# Fitting a nanobody to a HIT domain surface

A surface made of greasy side chains, charged groups and exposed loop backbone poses a chemical problem: a binder has to bury the nonpolar parts without leaving polar atoms stripped of water and unpaired. Here that surface belongs to a HIT domain-containing protein from Eutetramitia, and the binder is a nanobody.

Target sequence: MSEHHQHGNKPGVSADHLAVNPSDTLFAKFARGELACAKVYEDDDVLCFKDINPQAPVHFLIIPKQVQLGNVHSATENDIQALGKLLYVAGLVAKQENLLDGYRLVINSGIHGQQSINYLHIHMIAGRHMKWPPG

Starting nanobody: QVQLQESGGGLVQAGGSLRLSCAGSGRTSSISIMAWFRQAPGKEREFVSSILLEDGETVYRDSVKGRFTIARDNAANAVYLQMNSLKPEDTAVYYCAAVDGPLFRLYWGQGTQVTVSS

A model of the two together, with the target as the first chain:
């Protein structure tokens, strides 16, 4: 018997993966410690781990642990601290991993942003020259 | 496009041991995480343990720490779960799961029954 509708983490811009409740996503399981991931940094509020399919020599994902938001526009004022901590941790990780030659932080949102999983995450991409314009 | 086959379930007395195995077939080269979940009658499926195949890092549900050990079998893209000091509350259908990294997709096996009698 298959699980109740796991809208697959299908590649591309399909809306099926964005209909999954954030608390039911793989990233929520990483945040709760229910699946192992390649951790780069973790505290009570934030988890940073290596992207399994890296797009650069350094490719990390930074996620909140205490709130399960699908995207930034779902946040309320009660989530300001959680959002701020994501950026703060990105800075800590940049120092920890010696990425001061440069990096890019990306949040993909919705179909046009090519969001692949319905759990708020920041991509940290580094170790090469980033192209301009973005996207 | 990944198929998982569990084995090793059965009936055992409390305090006993069982070893579950899970072998993957199909397109397994992109599998990054393997895991065990379990489901007791009338309950939701719950996480038991996982292992990251890249470096062997493991995670355990608190109630099984120190009693269960997950480990990979490098030769077969497989994992096993060594279950020691079994308790009646460990009775459940145990499911193997695998995470496809690029797709962030979770594949499930068919489950194997573990019954622990007092």
């Amino acid at each position: 018997m298959s699980e109740h509708h796991q809208h697959g983490n299908k590649p591309g811009v399909s809306a099926d993966h964005l209909a999954v409740n954030p608390s039911d996503t793989l990233f929520a399981k990483f945040a709760r410690g229910e699946l192992a991931c390649a951790k780069v940094y973790e505290d009570d509020d934030v988890l940073c781990f290596k992207d399994i399919n890296p797009q650069a020599p350094v490719h990390f994902l930074i996620i909140p642990k205490q709130v399960q938001l699908g995207n930034v526009h779902s946040a309320t004022e009660n989530d300001i601290q959680a959002l701020g901590k994501l950026l703060y941790v990105a800075g800590l990780v940049a120092k920890q991993e010696n990425l001061l030659d440069g990096y890019r932080l990306v949040i993909n949102s919705g179909i046009h942003g090519q969001q692949s999983i319905n759990y708020l995450h920041i991509h940290m991409i580094a170790g090469r020259h980033m192209k301009w314009p973005p996207g | 496009q990944v198929q998982l086959q569990e084995s090793g379930g059965g009936l055992v007395q409390a305090g006993g041991s069982l070893r579950l195995s899970c072998a993957g077939s199909g397109r397994t080269s992109s599998i990054s995480i393997m895991a065990w979940f379990r489901q007791a009658p009338g309950k939701e499926r719950e996480f038991v343990s996982s292992i990251l195949l890249e470096d062997g890092e493991t995670v355990y549900r608190d109630s099984v720490k120190g009693r269960f050990t997950i480990a990979r079998d490098n030769a077969a893209n497989a994992v096993y779960l060594q279950m020691n000091s079994l308790k009646p509350e460990d009775t459940a259908v145990y499911y193997c799961a695998a995470v496809d990294g690029p797709l962030f997709r979770l594949y499930w096996g068919q489950g194997t029954q573990v019954t622990v009698s007092s």

Every structure and outcome below is a computed view of the interface, not a laboratory measurement. Numbering runs sequentially along each chain rather than by an antibody scheme, and residues are the nanobody's unless marked as the target's.

The starting nanobody is the first lead. Its CDR1 residue I33 rests on target F30, and framework F47 on target E34. In CDR2, S50, L52 and V59 line the target loop from L35 to A38, while V99, F104 and L106 of CDR3 meet the target's helical L26, F27 and K29.

## S32E+I33M+L103F+R105Q

With S32E+I33M+L103F+R105Q, the binder's predicted affinity falls. Of these positions, only I33 is firmly engaged, against target F30; S32, L103 and R105 merely graze target I52, N9 and K10, respectively. A flexible methionine may fit the aromatic ring less well, but the mutant has no reliable modelled placement to confirm this.

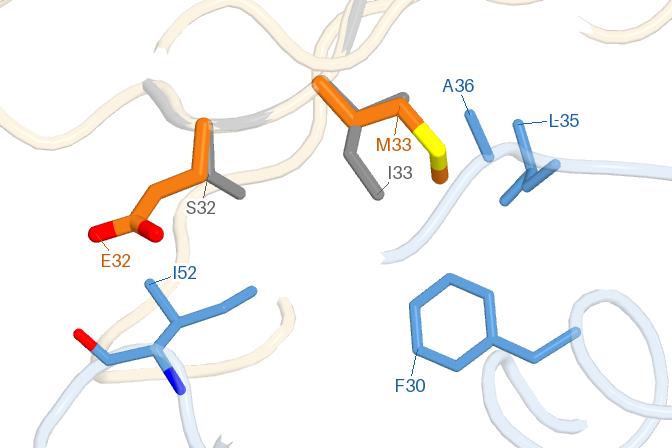
I33M and S32E laid onto the lead's pose near target F30, L35 and I52, with old side chains gray, new ones orange and target residues blue. Throughout, dashed lines are the polar contacts of just the one model drawn; the text counts only contacts that most of the models share.

## V99Y+L106A

The V99Y+L106A mutant shows greatly reduced predicted binding. In the current lead, V99 sits against target L26 and L106 against target K29. Tyrosine may crowd the first contact while alanine withdraws from the second, though their effects cannot be separated.

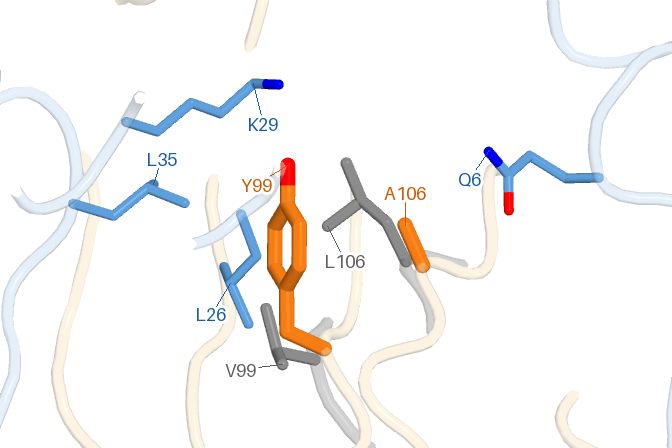
V99Y and L106A near target L26, K29 and L35.

## L52I

L52I is flagged for a predicted loss of affinity. L52 lies against target C37 and A38, and with isoleucine the binder finds no convincing position. The two side chains match in size and greasiness, so the likely issue is shape: isoleucine branches closer to the backbone.

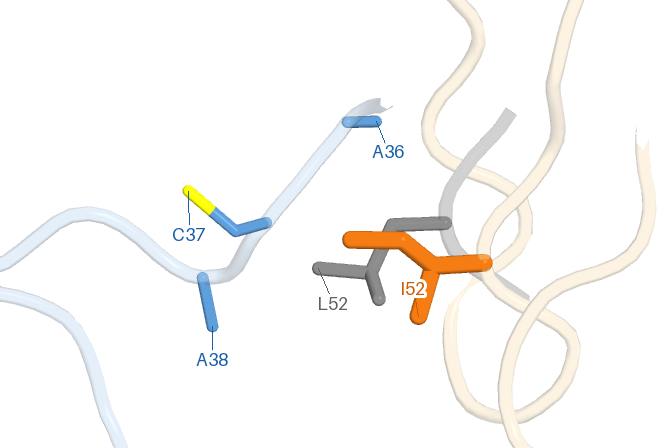
L52I beside target A36, C37 and A38.

## L103R

The binder bearing L103R is predicted to engage the target about as tightly as the current lead does. L103 only brushes target N9; arginine finds no lasting partner, and the binder shifts its position. Tolerance of a charge suggests a solvent-exposed edge. The substitution is not kept.

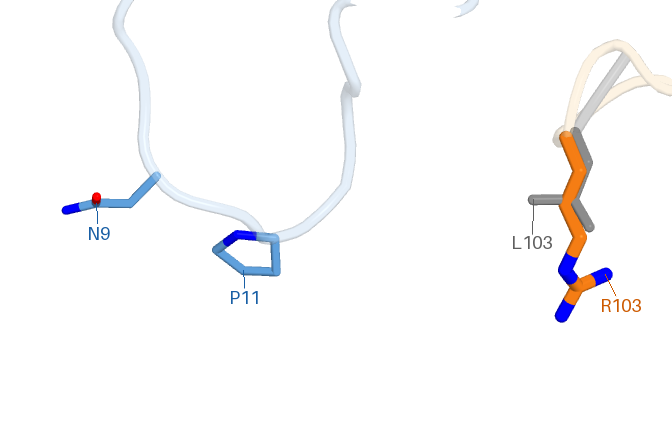
L103R near target N9 and P11.

## L106W

When L106W modifies the binder, its computed affinity drops. Leucine lies against target K29, whose hydrocarbon stem can offer a nonpolar surface. The mutant has no dependable placement, perhaps because a rigid indole is too large for this space.

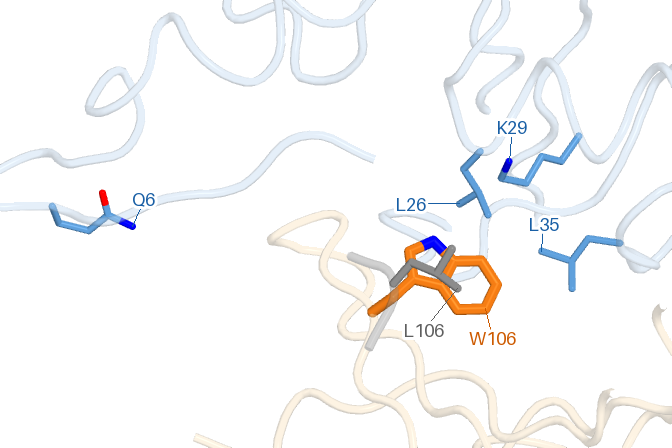
L106W near target L26, K29 and L35.

## I33L+E57M+G101Y+R105T

The I33L+E57M+G101Y+R105T mutant shows weaker modelled binding. I33 contacts target F30, whereas E57 skims target A36 through K39, G101 skims target I52, and R105 target K10. Reshaping I33 or forcing a ring into glycine's place could be costly, but no single cause is isolated.

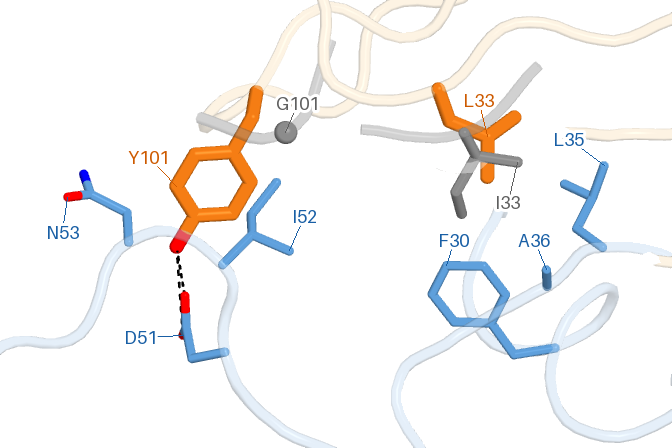
G101Y and I33L near target F30, L35, I52 and N53.

## L52W+V99L

L52W+V99L raises a flag for a large predicted affinity loss. Both substitutions enlarge side chains already in contact, L52 with target C37 and A38, and V99 with target L26. Overfilling either spot could explain why no clear binding arrangement emerges.

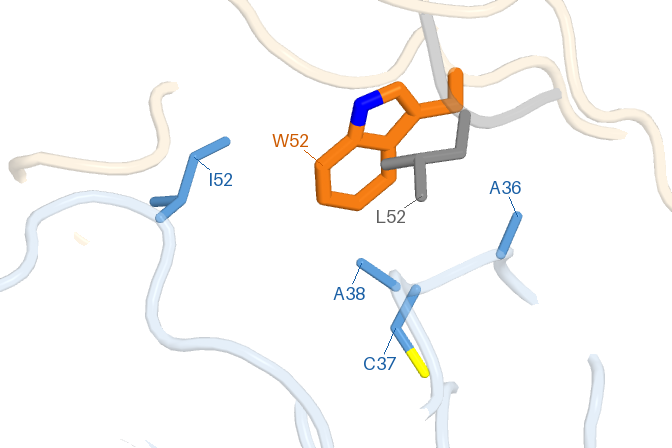
L52W near target A36, C37, A38 and I52.

## L52F+R105H

Carrying L52F+R105H, the binder is expected to hold the target far less tightly than the current lead does. R105 hardly reaches target K10, so suspicion falls on position 52, where a flat ring may not reproduce leucine's fit against target C37 and A38.

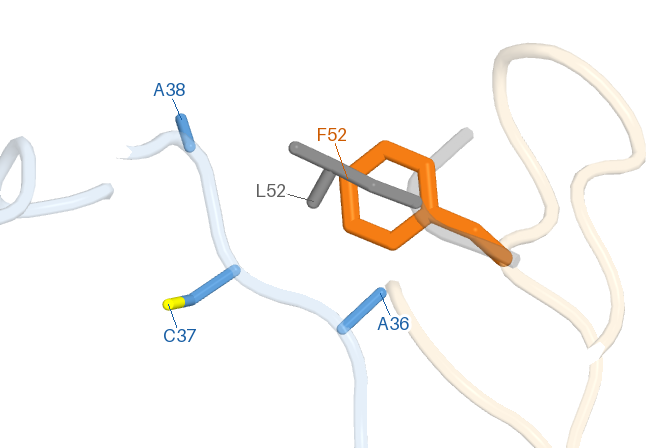
L52F beside target A36, C37 and A38.

## I33L+S50R

With I33L+S50R, predicted affinity falls steeply. S50 nestles against target L35 and hydrogen-bonds to the backbone of target A36. Arginine is probably too long to preserve that close approach, and I33L may also disturb the contact with target F30.

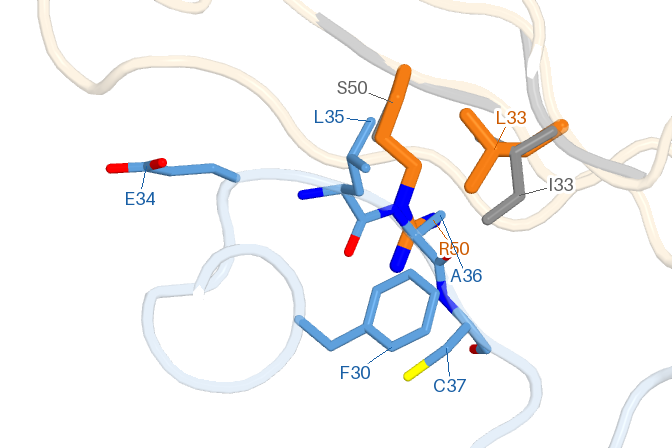
S50R and I33L laid onto the lead's pose near target F30, E34, L35 and A36.

## I51T+L52G

The I51T+L52G mutant shows much weaker predicted binding. I51 makes only glancing contact with target A36, but glycine at 52 removes the side chain covering target C37 and A38. Lost packing and a floppier CDR2 are both plausible causes.

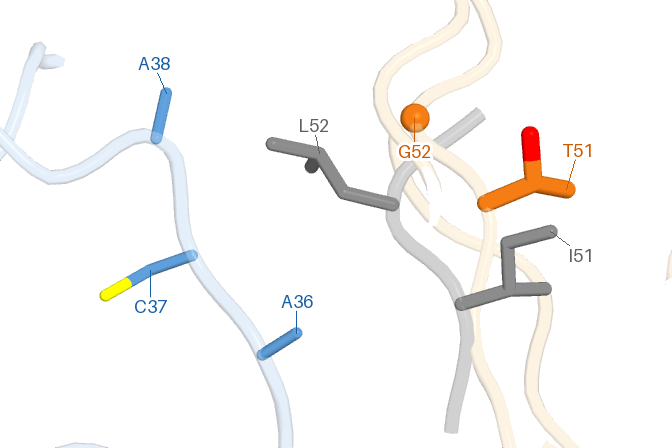
L52G and I51T beside target A36, C37 and A38.

## G101A+F104M

G101A+F104M is flagged for a predicted gain in affinity. G101 scarcely reaches target I52, whereas alanine, with its added methyl, packs against it. M104 retains phenylalanine's contacts with target L26 and F27, and the binder's pose shifts. The extra nonpolar contact, methionine's flexibility or both may help. This mutant becomes the current lead.

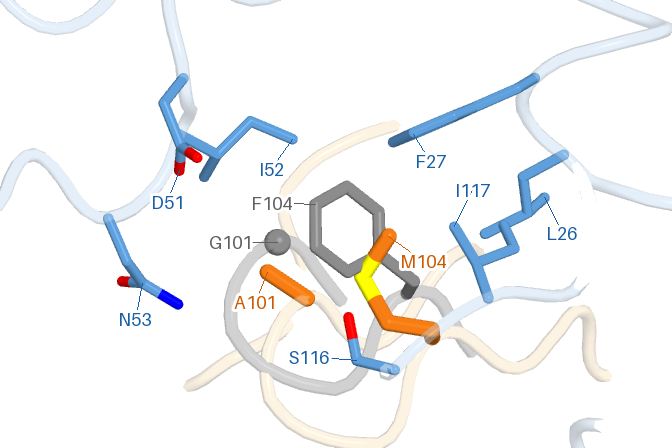
F104M and G101A near target L26, F27, I52 and I117.

## S50D+L52F+L103H+Y107F

The binder bearing S50D+L52F+L103H+Y107F is predicted to engage far less tightly than the current lead. In that lead, L103 now rests on target P11, while Y107 has no stable partner. Aspartate would bring a charge to serine's place by the backbone of target A36, and L52F again alters the packing beside it; either may be responsible.

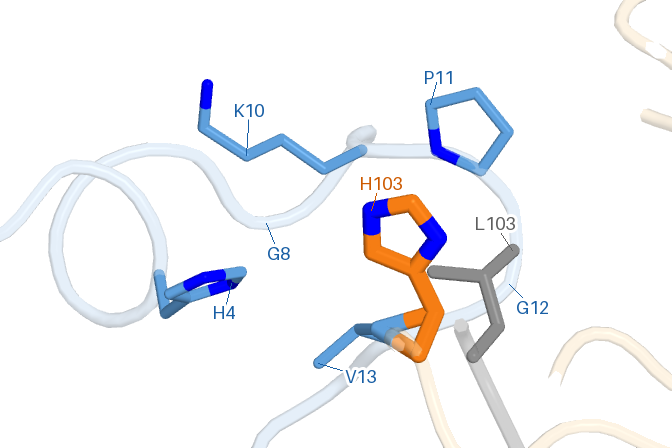
L103H near target K10, P11 and G12.

## S50N+T58R+R105Y+L106W

Once S50N+T58R+R105Y+L106W is introduced, computed affinity drops sharply. T58 makes no lasting contact and R105 only grazes target L26, but S50 bonds to the target backbone and L106 touches target L26 and K29. L106W is already unfavorable alone in the starting design, and the longer asparagine may add a misplaced hydrogen bond.

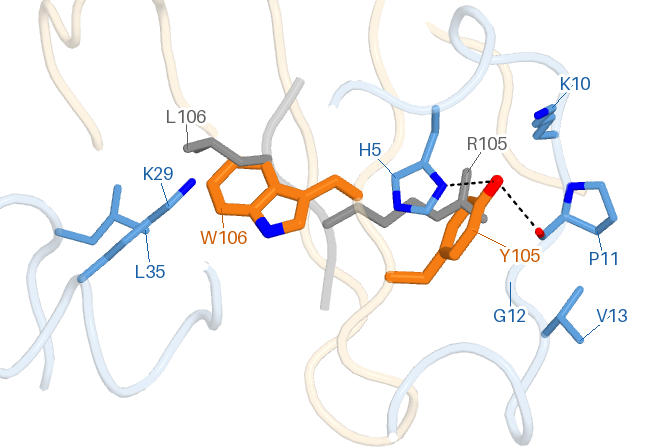
R105Y and L106W near target K10, P11, K29 and L35.

## E57I

The E57I mutant shows greatly improved predicted binding. Glutamate only brushes target A36, whereas isoleucine settles against target A38. Elsewhere, I33 gains contact with target I52, and V99 with target L35. Replacing a carboxylate with hydrocarbon beside this nonpolar stretch probably eases burial and seats the binder more snugly. E57I joins the current lead.

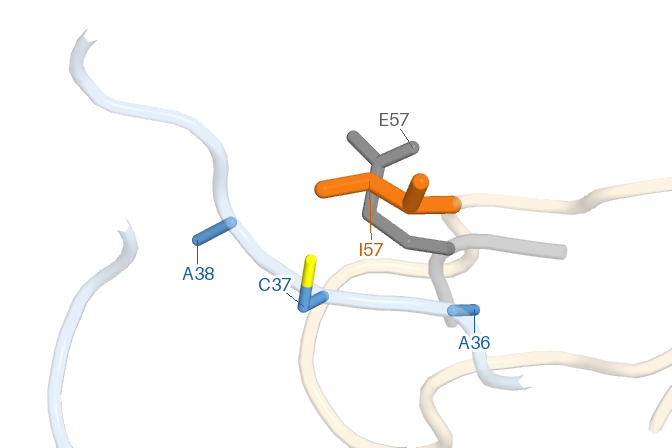
E57I beside target A36, C37 and A38.

## I33M+I51T+L52A+P102K

I33M+I51T+L52A+P102K draws a flag for a large predicted loss of affinity. I33 now contacts target F30, L35 and I52, and the binder's L52 covers target A36 and C37. I51 and P102 only skim target A36 and N53, respectively, so disturbing the two well-packed positions is the likelier explanation.

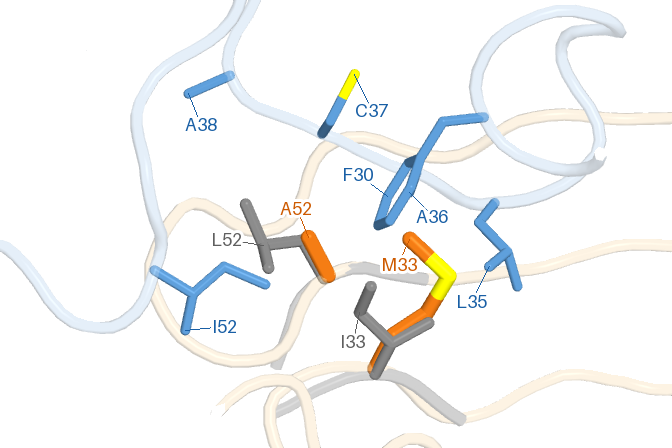
I33M and L52A laid onto the lead's pose near target F30, L35, A36, C37 and I52.

## S32A+M34F+E54A+D55G

With S32A+M34F+E54A+D55G, the binder is expected to engage more tightly than the current lead does. A32 rests on target I52 as serine did, and may suit that nonpolar partner better. Positions 34 and 54 have no persistent target contact before or after, G55 gives up a faint touch on target A38, and M104 loses target F27 and I117. The contacts do not readily explain the gain. All four substitutions are kept.

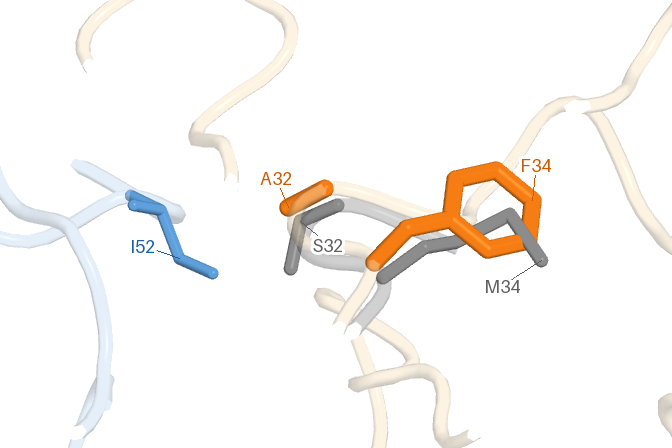
S32A and M34F shown with target I52.

## The resulting design

The best design carries S32A+M34F+E54A+D55G+E57I+G101A+F104M. Its interface is modelled with confidence, and its predicted binding is far better than the starting nanobody's.

Final sequence: QVQLQESGGGLVQAGGSLRLSCAGSGRTSSIAIFAWFRQAPGKEREFVSSILLAGGITVYRDSVKGRFTIARDNAANAVYLQMNSLKPEDTAVYYCAAVDAPLMRLYWGQGTQVTVSS

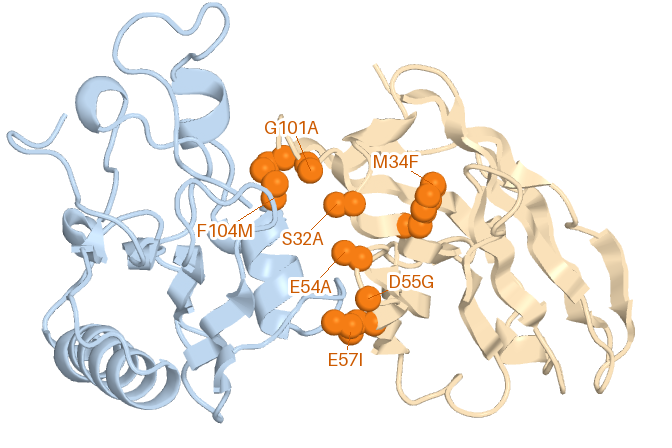
The whole final complex, with the target pale blue, the binder pale orange and side chains that differ from the start as orange spheres.

## What this target asks of a binder

Along the target loop from E34 to A38, the predictions favor a small polar anchor among nonpolar side chains. S50 hydrogen-bonds to the backbone of target E34 and A36, with F47, L52, I57 and V59 packed along the loop. Isoleucine at 57 is the only gain traced to a single substitution, and at 52 even leucine's isomer fares worse.

Around target L26, K29, F30 and I52, the predictions favor modest nonpolar side chains: A32, I33, V99, M104 and L106, with framework F37 also meeting target K29. A101 and M104 are supported only as a pair, and A32 only within its group.

They disfavor tryptophan at 106 and, on the evidence of combined substitutions, larger or charged residues at 50, aromatic or tiny ones at 52, extra bulk at 99 and replacement of I33. Overall, they favor preserving the shapes that already fit and adding compact nonpolar contacts where the binder only just reaches the target.